Engineer: This site on a bacterial UBP-type domain-containing protein sets a small hydrophobic patch of helix among charged side chains and polar loops. How does an antibody Fv cover the patch and still satisfy the polar groups around it?

The target: MPAPTATPQADRCQECGSTWNLRLCATCGHVGCCESQHGDARTHALASGHPVIYQMPAESGFIWCYAERRYVG

The starting Fv: VH: QVQLVQSGAEVKKPGSSVKVSCKASGYTFETYYLHWVRQAPGQGLEWIGVILPEYDLDAYNQKFKGRATITADKSTSTAYMELSSLRSEDTAVYYCARSEPYYDPDKISLDVWGQGTLVTVSS VL: QIQLTQSPSSLSASVGDRVTITCSASSSLNYVYWYQQKPGKAPKAWIYKTSNLESGVPSRFSGSGSGTDYTLTISSLQPEDFATYYCQQNIYSPITFGGGTKVEIK

A model of the two together, with the target as the first chain:
């Protein structure tokens, strides 16, 4: 599975401003909040077609694929 | 040939609901993202939401959350968008459009569009 | 949500003219998409990820840009290029489109 290849676009959720439980889009670097908050990372993934995210911090976080509904890596 | 064919035009009263269908052919329906986008007369495009039929995963523009419901029937390769509590400002042409399958996301554009379904909301 | 401001909203030009349409985003994006729409028809995918032409799009079309500023250029306008062009972004949720640029042939 790929290491993080995209640089985070922000230090907080780009839609709502949350600073915790953030997800990093592996494709474009979008940063969004988790589903227990507003689910902005999930909405981005489905809308953009970029299905893989890293839990932030990306170096130690899990890797999840929304489209296949499974952890990767 | 890849094709999306939508149900016919609808005239609705305020406060009612409409359900538009979008039948897909020529590709593996369940693995491509399918979006709904509307266009009010003489105006631009507005995204409503998306579904990935394989796992029934849907997401919505927050503006429509609570009023729009997107579903898919894999056995008939048909997606649906239902919009409730209709108002005159919901008068628009409603389009379905697909984007790349989740296992091969190269372009990620809305590459095939349905012909559109005019929904008119008037009293 | 991200506002995409297209400029101009409409233009008239002669066959053979170079036409440039701009799309300005309220926040930095990785890329944009462009769609062509003719009256009474659904939009068609035209340019993906800023600069890549969809299949069948004539080579007189090009796209460029980065950050907040993107352009679609037609190097030598043809009569069949009469249409409205929309930019679109999918980096921020929700997906948003520009207001469109209507291109008319003099």
């Amino acid at each position: 599975m790929p290491a993080p290849t995209a640089t985070p676009q922000a230090d907080r959720c780009q839609e709502c401003g949350s600073t915790w439980n953030l997800r990093l889009c592996a494709t474009c670097g979008h940063v969004g909040c988790c589903e227990s908050q507003h689910g902005d990372a999930r909405t981005h993934a489905l809308a953009s077609g970029h299905p893989v995210i890293y839990q932030m911090p990306a170096e130690s976080g899990f890797i999840w694929c929304y489209a296949e509904r499974r952890y990767v890596g | 040939q890849v094709q999306l064919v939508q149900s016919g035009a609808e005239v609705k009263k305020p406060g009612s609901s409409v359900k538009v269908s979008c039948k897909a052919s020529g590709y593996t329906f369940e693995t491509y993202y399918l979006h709904w986008v509307r266009q009010a007369p003489g105006q631009g495009l507005e995204w409503i939401g998306v579904i990935l039929p394989e796992y029934d995963l849907d997401a919505y523009n927050q503006k429509f959350k609570g009023r729009a419901t997107i579903t898919a029937d894999k056995s008939t390769s048909t997606a649906y968008m239902e919009l409730s509590s209709l108002r005159s400002e919901d008068t628009a042409v409603y389009y379905c459009a697909r984007s790349e399958p989740y296992y091969d996301p190269d372009k990620i554009s809305l590459d095939v569009w349905g012909q559109g379904t005019l929904v008119t909301v008037s009293s | 949500q991200i506002q995409l401001t297209q400029s101009p909203s409409s233009l008239s030009a002669s066959v053979g003219d170079r036409v440039t349409i701009t799309c300005s985003a309220s926040s930095s994006l990785n890329y944009v998409y462009w769609y062509q729409q003719k009256p009474g028809k659904a939009p068609k995918a035209w340019i993906y990820k800023t600069s890549n032409l969809e299949s069948g799009v004539p080579s007189r079309f090009s796209g460029s840009g980065s950050g907040t500023d993107y352009t679609l250029t037609i190097s030598s306008l043809q009569p069949e290029d009469f249409a409205t062009y929309y930019c679109q972004q999918n980096i921020y949720s929700p997906i948003t489109f520009g207001g469109g640029t209507k291109v008319e042939i003099k």

Analyst: Every structure and effect here comes from comparing computed models of the interface, not from measurement. HC and LC mark the binder's heavy and light chains, and residues without either label belong to the target. Numbering is sequential along each chain.

At the start, HC Tyr33, Val50, Leu57 and Ala59 surround target Leu46, while HC His35, HC Trp47 and LC Ile95 cover target Ala47.

Engineer: Round 1 pairs HC Ile108→His in CDR-H3 with LC Ser93→Arg in CDR-L3. What happens?

Analyst: Predicted binding is sharply reduced, so the starting design remains the parent. There, HC Ile108 grazes target Ser48, Gly49 and His50, and LC Ser93 hydrogen-bonds through its backbone to target Glu15. Arginine may be too bulky here, but the variant cannot be placed reliably, so the cause is uncertain.

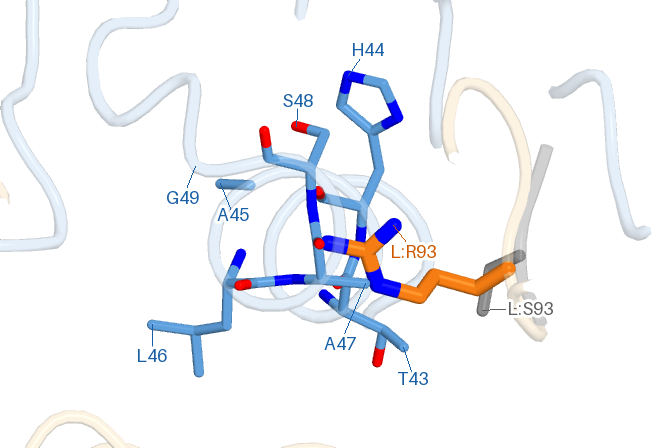
LC Ser93→Arg overlaid on the parent's pose near target Thr43 to Gly49, with the old side chain gray, the new one orange and target residues blue. Only one of the repeated predictions is pictured each time, with dashes for its possible hydrogen bonds; the text counts only contacts that most of the models share.

Engineer: What about HC Tyr55→Asn in CDR-H2 with LC Asn90→His in CDR-L3?

Analyst: Predicted binding is improved, and this becomes the parent. The tyrosine lies against target Ala67, Glu68 and Arg69; the smaller asparagine keeps the Arg69 contact and hydrogen-bonds to the Ala67 backbone, a natural partner for an amide. LC His90 touches target His50 as well as Ser48. Either mutation could supply the gain.

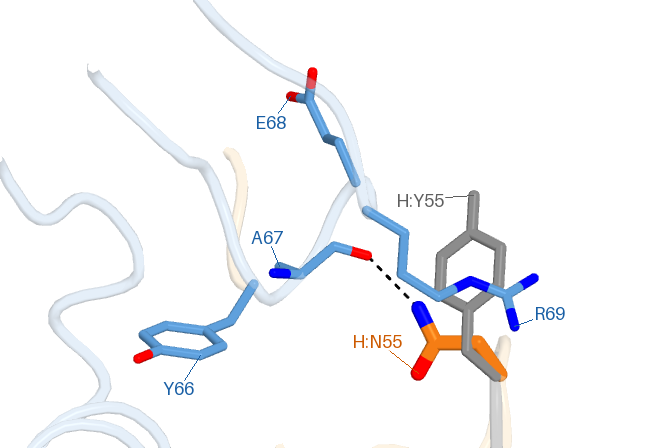
HC Tyr55→Asn beside target Tyr66, Ala67, Glu68 and Arg69.

Engineer: Round 3 combines HC Leu57→Tyr in CDR-H2, LC His90→Tyr and LC Ser93→His.

Analyst: Predicted binding is greatly reduced, and the parent stays. HC Leu57 normally rests on target Leu46 and Tyr66. Three larger side chains may crowd the interface, but no trustworthy pose emerges to confirm that.

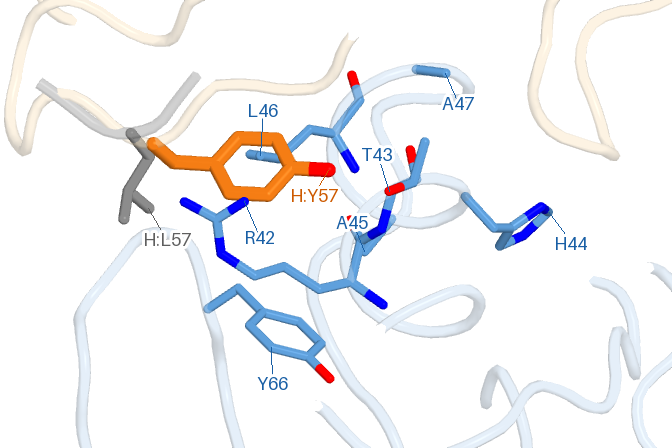
HC Leu57→Tyr overlaid on the parent's pose near target Arg42, Leu46 and Tyr66.

Engineer: And HC Glu54→Lys, HC Asn55→Tyr and LC His90→Asn?

Analyst: This set is dropped, as predicted binding is reduced. The two reversions remove the hydrogen bond to target Ala67 and the contact with His50. HC position 54, in CDR-H2, makes no lasting contact with either side chain, so the reversions seem the likelier cause.

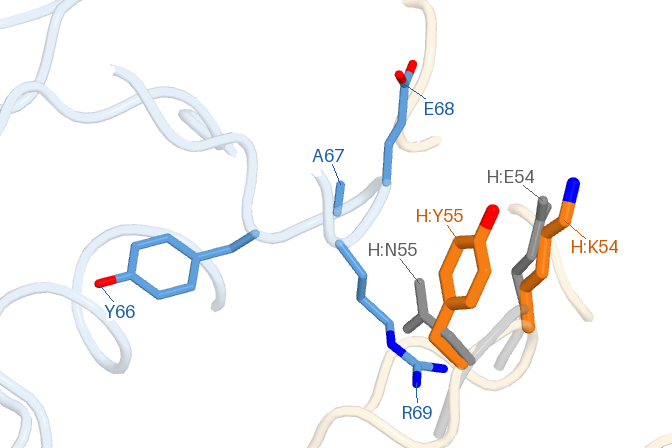
HC Asn55→Tyr and HC Glu54→Lys with target Tyr66 to Arg69.

Engineer: Round 5 brings HC Leu57→Asp, HC Ser99→Ile in CDR-H3 and LC Ile91→Leu in CDR-L3.

Analyst: Predicted binding is improved, and all three carry forward. HC Asp57 still touches target Leu46 and adds salt bridges to Arg42 and Arg69. HC Ile99 brushes target Ala47 and Ser48, where serine has no steady contact. LC Leu91 shifts from target Cys28 to His30, while LC Asn30 loses its hydrogen bonds to the target. Charge pairing is a plausible explanation, though it is not isolated.

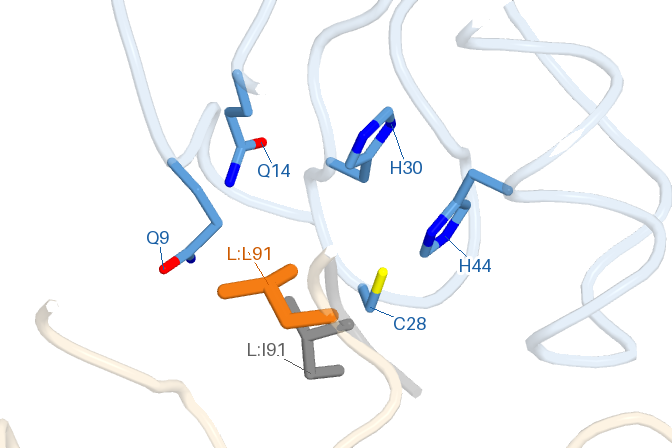
LC Ile91→Leu among target Gln9, Gln14, Cys28, His30 and His44.

Engineer: How do HC Ile108→Pro and LC His90→Asn fare?

Analyst: They give improved predicted binding and form the new parent. Proline settles against target His50, which isoleucine only skims, and its ring may also steady CDR-H3. LC position 90 touches target Ser48 either way, so the contacts point to the proline without proving it.

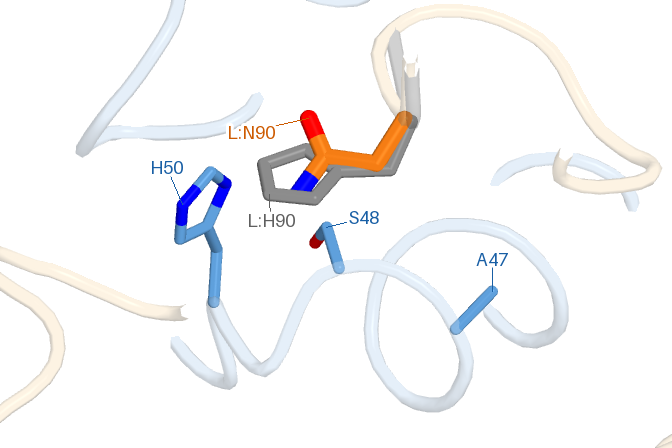
LC His90→Asn near target Ala47, Ser48 and His50.

Engineer: Round 7 has HC Tyr33→Arg in CDR-H1 and HC Pro108→Thr.

Analyst: Predicted binding is reduced by a wide margin, so neither is kept. HC Arg33 holds target Leu46 but loses Gly49, and HC Asn55 loses its bonds to the target backbone at Tyr66 and Ala67. HC Thr108 gains a hydrogen bond to target His50, and HC Glu54 a salt bridge to target Arg69, apparently without compensating. A flat ring may suit this patch better than a flexible, charged chain.

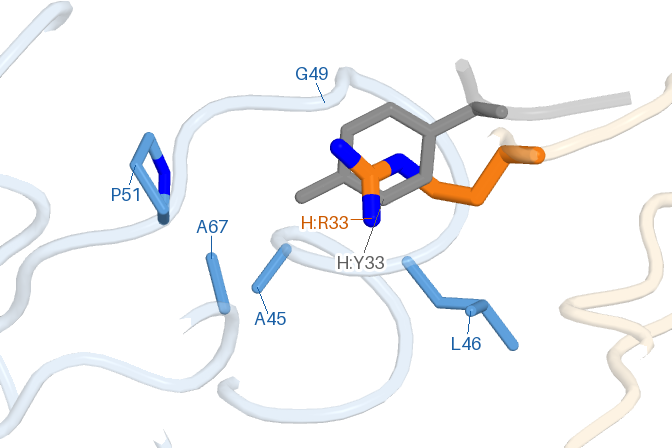
HC Tyr33→Arg near target Leu46, Gly49, Pro51 and Ala67.

Engineer: What of HC Val50→Gln in CDR-H2 with LC Leu91→Ile?

Analyst: The pair leaves predicted binding far lower and is discarded. In the parent, HC Val50 meets target Leu46, and LC Leu91 meets target Gln9 and His30. Burying a polar amide against leucine could be costly, but the variant's placement is too uncertain to tell.

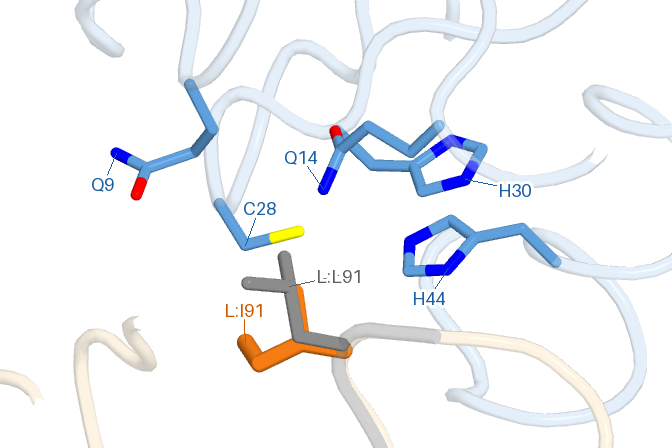
LC Leu91→Ile overlaid on the parent's pose near target Gln9, Cys28 and His30.

Engineer: Round 9 introduces HC Asn55→Glu and HC Ala59→Glu, both in CDR-H2.

Analyst: Predicted binding is strongly reduced, and the parent stands. With no dependable pose, the reasons are inference: glutamate's side chain cannot donate hydrogen bonds as asparagine's does, and it may not fit where alanine meets target Thr43 and Leu46.

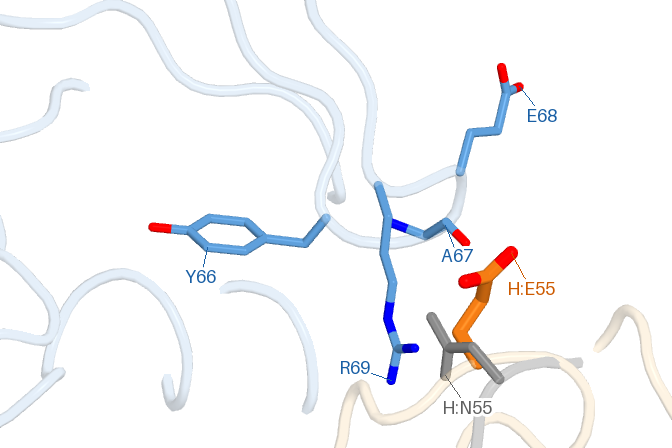
HC Asn55→Glu overlaid on the parent's pose beside target Tyr66 to Arg69.

Engineer: And LC Asn30→Asp in CDR-L1 with LC Tyr92→Leu in CDR-L3?

Analyst: Reduced predicted binding rules them out. LC position 30 still grazes target Gln9 and Cys28, and leucine touches target Gln14 as tyrosine does. LC Ser93 loses its packing against target Glu15, but otherwise the contacts explain little.

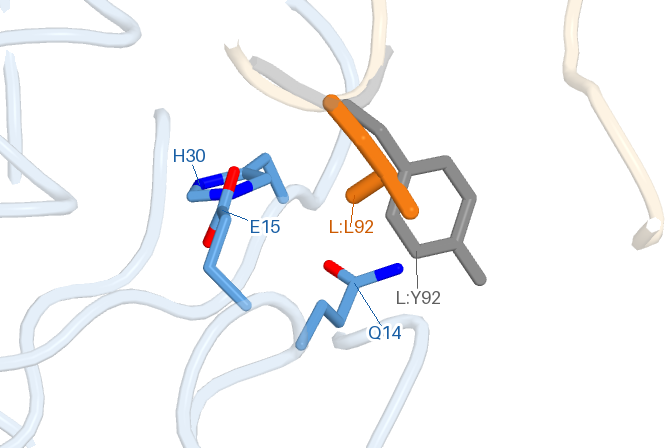
LC Tyr92→Leu near target Gln14, Glu15 and His30.

Engineer: Round 11 pairs HC Asn55→Tyr with HC Asp57→Glu.

Analyst: Predicted binding is heavily reduced, so the parent holds. Glutamate keeps the salt bridges to target Arg42 and Arg69. Tyrosine lies on target Glu68 and Arg69 but gives up asparagine's hydrogen bonds, and HC Pro105 leaves target His50. Those losses may explain the drop, though the longer acid could contribute.

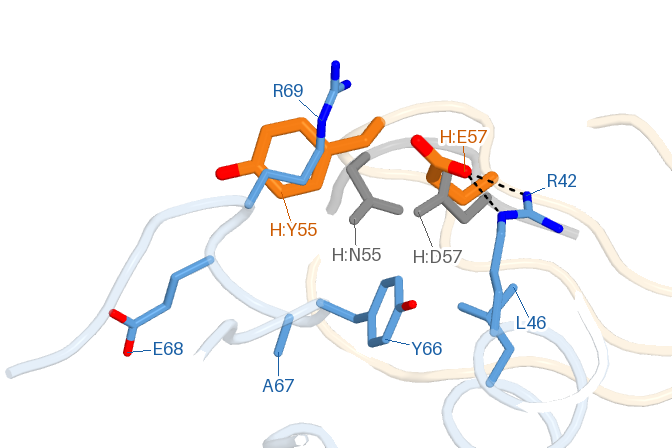
HC Asp57→Glu and HC Asn55→Tyr with target Arg42, Leu46 and Tyr66 to Arg69.

Engineer: What do HC Tyr102→Val and HC Pro105→Thr do in CDR-H3?

Analyst: Predicted binding is reduced, and neither carries forward. HC position 102 leaves target Ala67 for Thr27, His50 and a backbone bond with Gly49, while HC Tyr103 reaches target Pro51 and Val52. Threonine loses proline's hold on His50. The loop seems to rearrange, with the new contacts failing to repay the old.

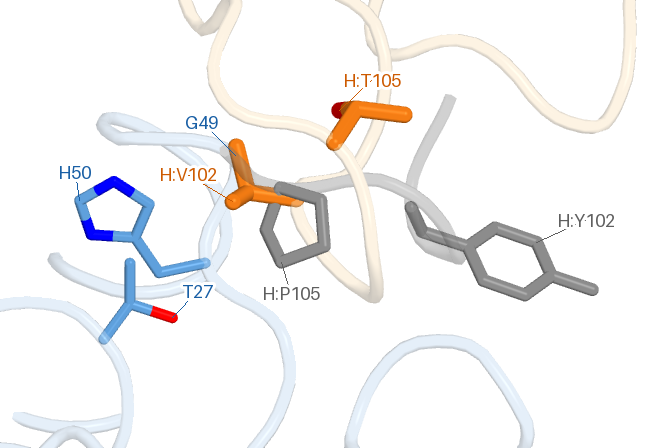
HC Tyr102→Val and HC Pro105→Thr near target Thr27, Gly49 and His50, with the parent overlaid on the variant's pose.

Engineer: Round 13 tries HC Pro108→Arg and LC Asn30→Trp.

Analyst: The result is reduced predicted binding, leaving the parent in place. Arginine touches target His50 and bonds to the Gly49 backbone; tryptophan presses on target Gln9 and Cys28 and bonds to the latter's backbone. However, HC Pro105 loses target His50, and LC Leu91 loses target Gln9. The contacts alone don't account for the outcome; losing proline's rigidity may matter.

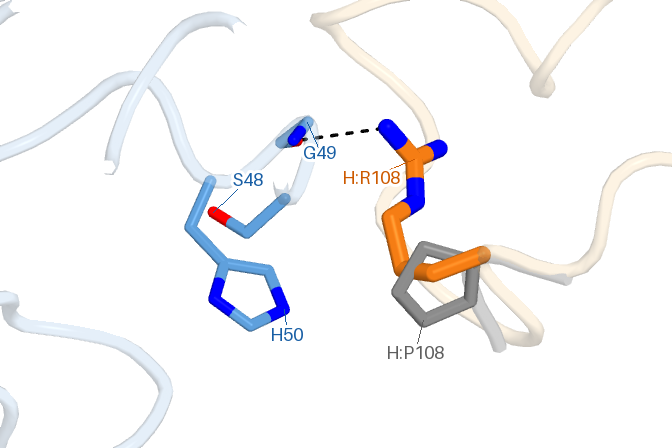
HC Pro108→Arg beside target Ser48, Gly49 and His50.

Engineer: How about HC Asn55→Tyr, HC Tyr102→Ile and LC Ser93→Thr?

Analyst: Predicted binding is reduced, and the set is dropped. HC Ile102 keeps target Ala67, and LC Thr93 adds a hydrogen bond to target Glu15. HC Tyr55 trades asparagine's network for a bond to the target Glu68 backbone, HC Asp57 slips off target Leu46, and LC Leu91 loses its backbone bond to target His44. These losses may outweigh the gains.

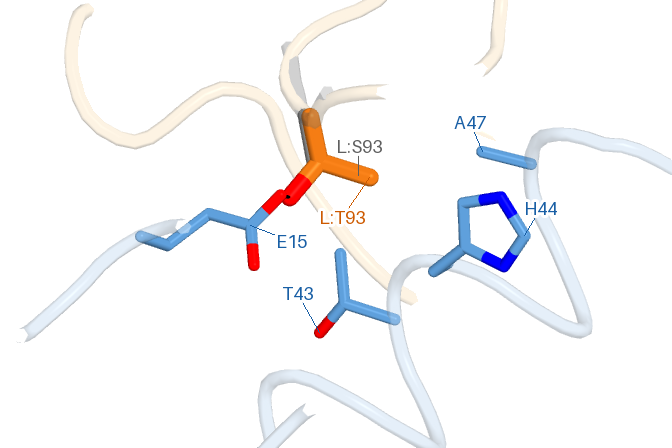
LC Ser93→Thr near target Glu15, Thr43, His44 and Ala47.

Engineer: Round 15 combines HC Asn55→Tyr and LC Leu91→Ile.

Analyst: With these, predicted binding is reduced, so the parent is retained. Tyrosine makes the same trade, and isoleucine moves from target Gln9 and His30 back to Cys28. LC Asn30 regains its hydrogen bonds, but HC Pro105 loses target His50. Either reversion could be responsible.

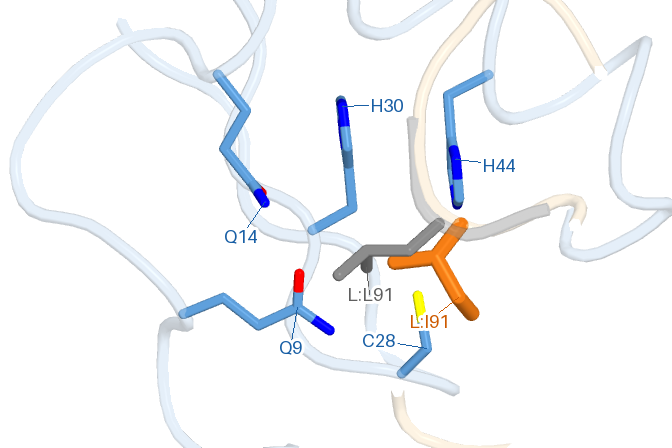
LC Leu91→Ile among target Gln9, Gln14, Cys28, His30 and His44.

Engineer: Which design is best overall?

Analyst: The one from round 6, with a confidently modelled interface and predicted binding greatly improved over the start. It carries HC Tyr55→Asn, HC Leu57→Asp, HC Ser99→Ile, HC Ile108→Pro and LC Ile91→Leu.

Its sequence: VH: QVQLVQSGAEVKKPGSSVKVSCKASGYTFETYYLHWVRQAPGQGLEWIGVILPENDDDAYNQKFKGRATITADKSTSTAYMELSSLRSEDTAVYYCARIEPYYDPDKPSLDVWGQGTLVTVSS VL: QIQLTQSPSSLSASVGDRVTITCSASSSLNYVYWYQQKPGKAPKAWIYKTSNLESGVPSRFSGSGSGTDYTLTISSLQPEDFATYYCQQNLYSPITFGGGTKVEIK

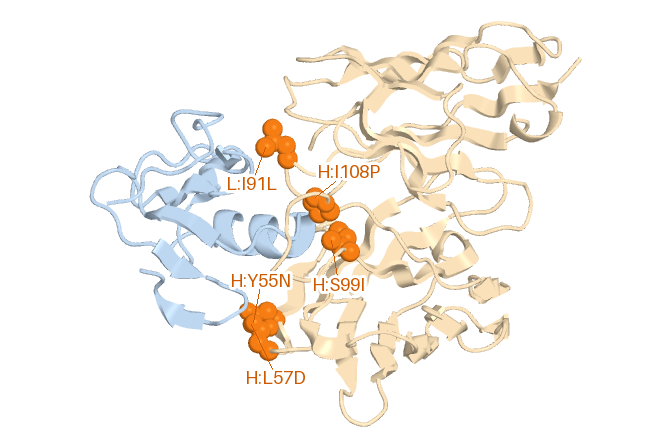
The whole final complex, with the target pale blue, the binder pale orange and side chains that differ from the start as orange spheres.

Engineer: So what does this target want from a binder?

Analyst: The predictions favor a largely nonpolar cover for target Leu46 and Ala47, including aromatic HC Tyr33 and compact HC Val50 and Ala59. Beside it, they favor short polar side chains: an amide at HC 55 for the target backbone at Tyr66 and Ala67, and aspartate at HC 57 between target Arg42 and Arg69. Prolines at HC 105 and 108 meet target His50, while LC Leu91, Tyr92 and Ser93 engage target His30, Gln14 and Glu15, respectively.

Because mutations come in groups, each preference is an inference. The predictions argue against tyrosine at HC 55, long polar side chains around target Leu46, bulk at LC 93 and replacing either proline, even where a variant gains new contacts.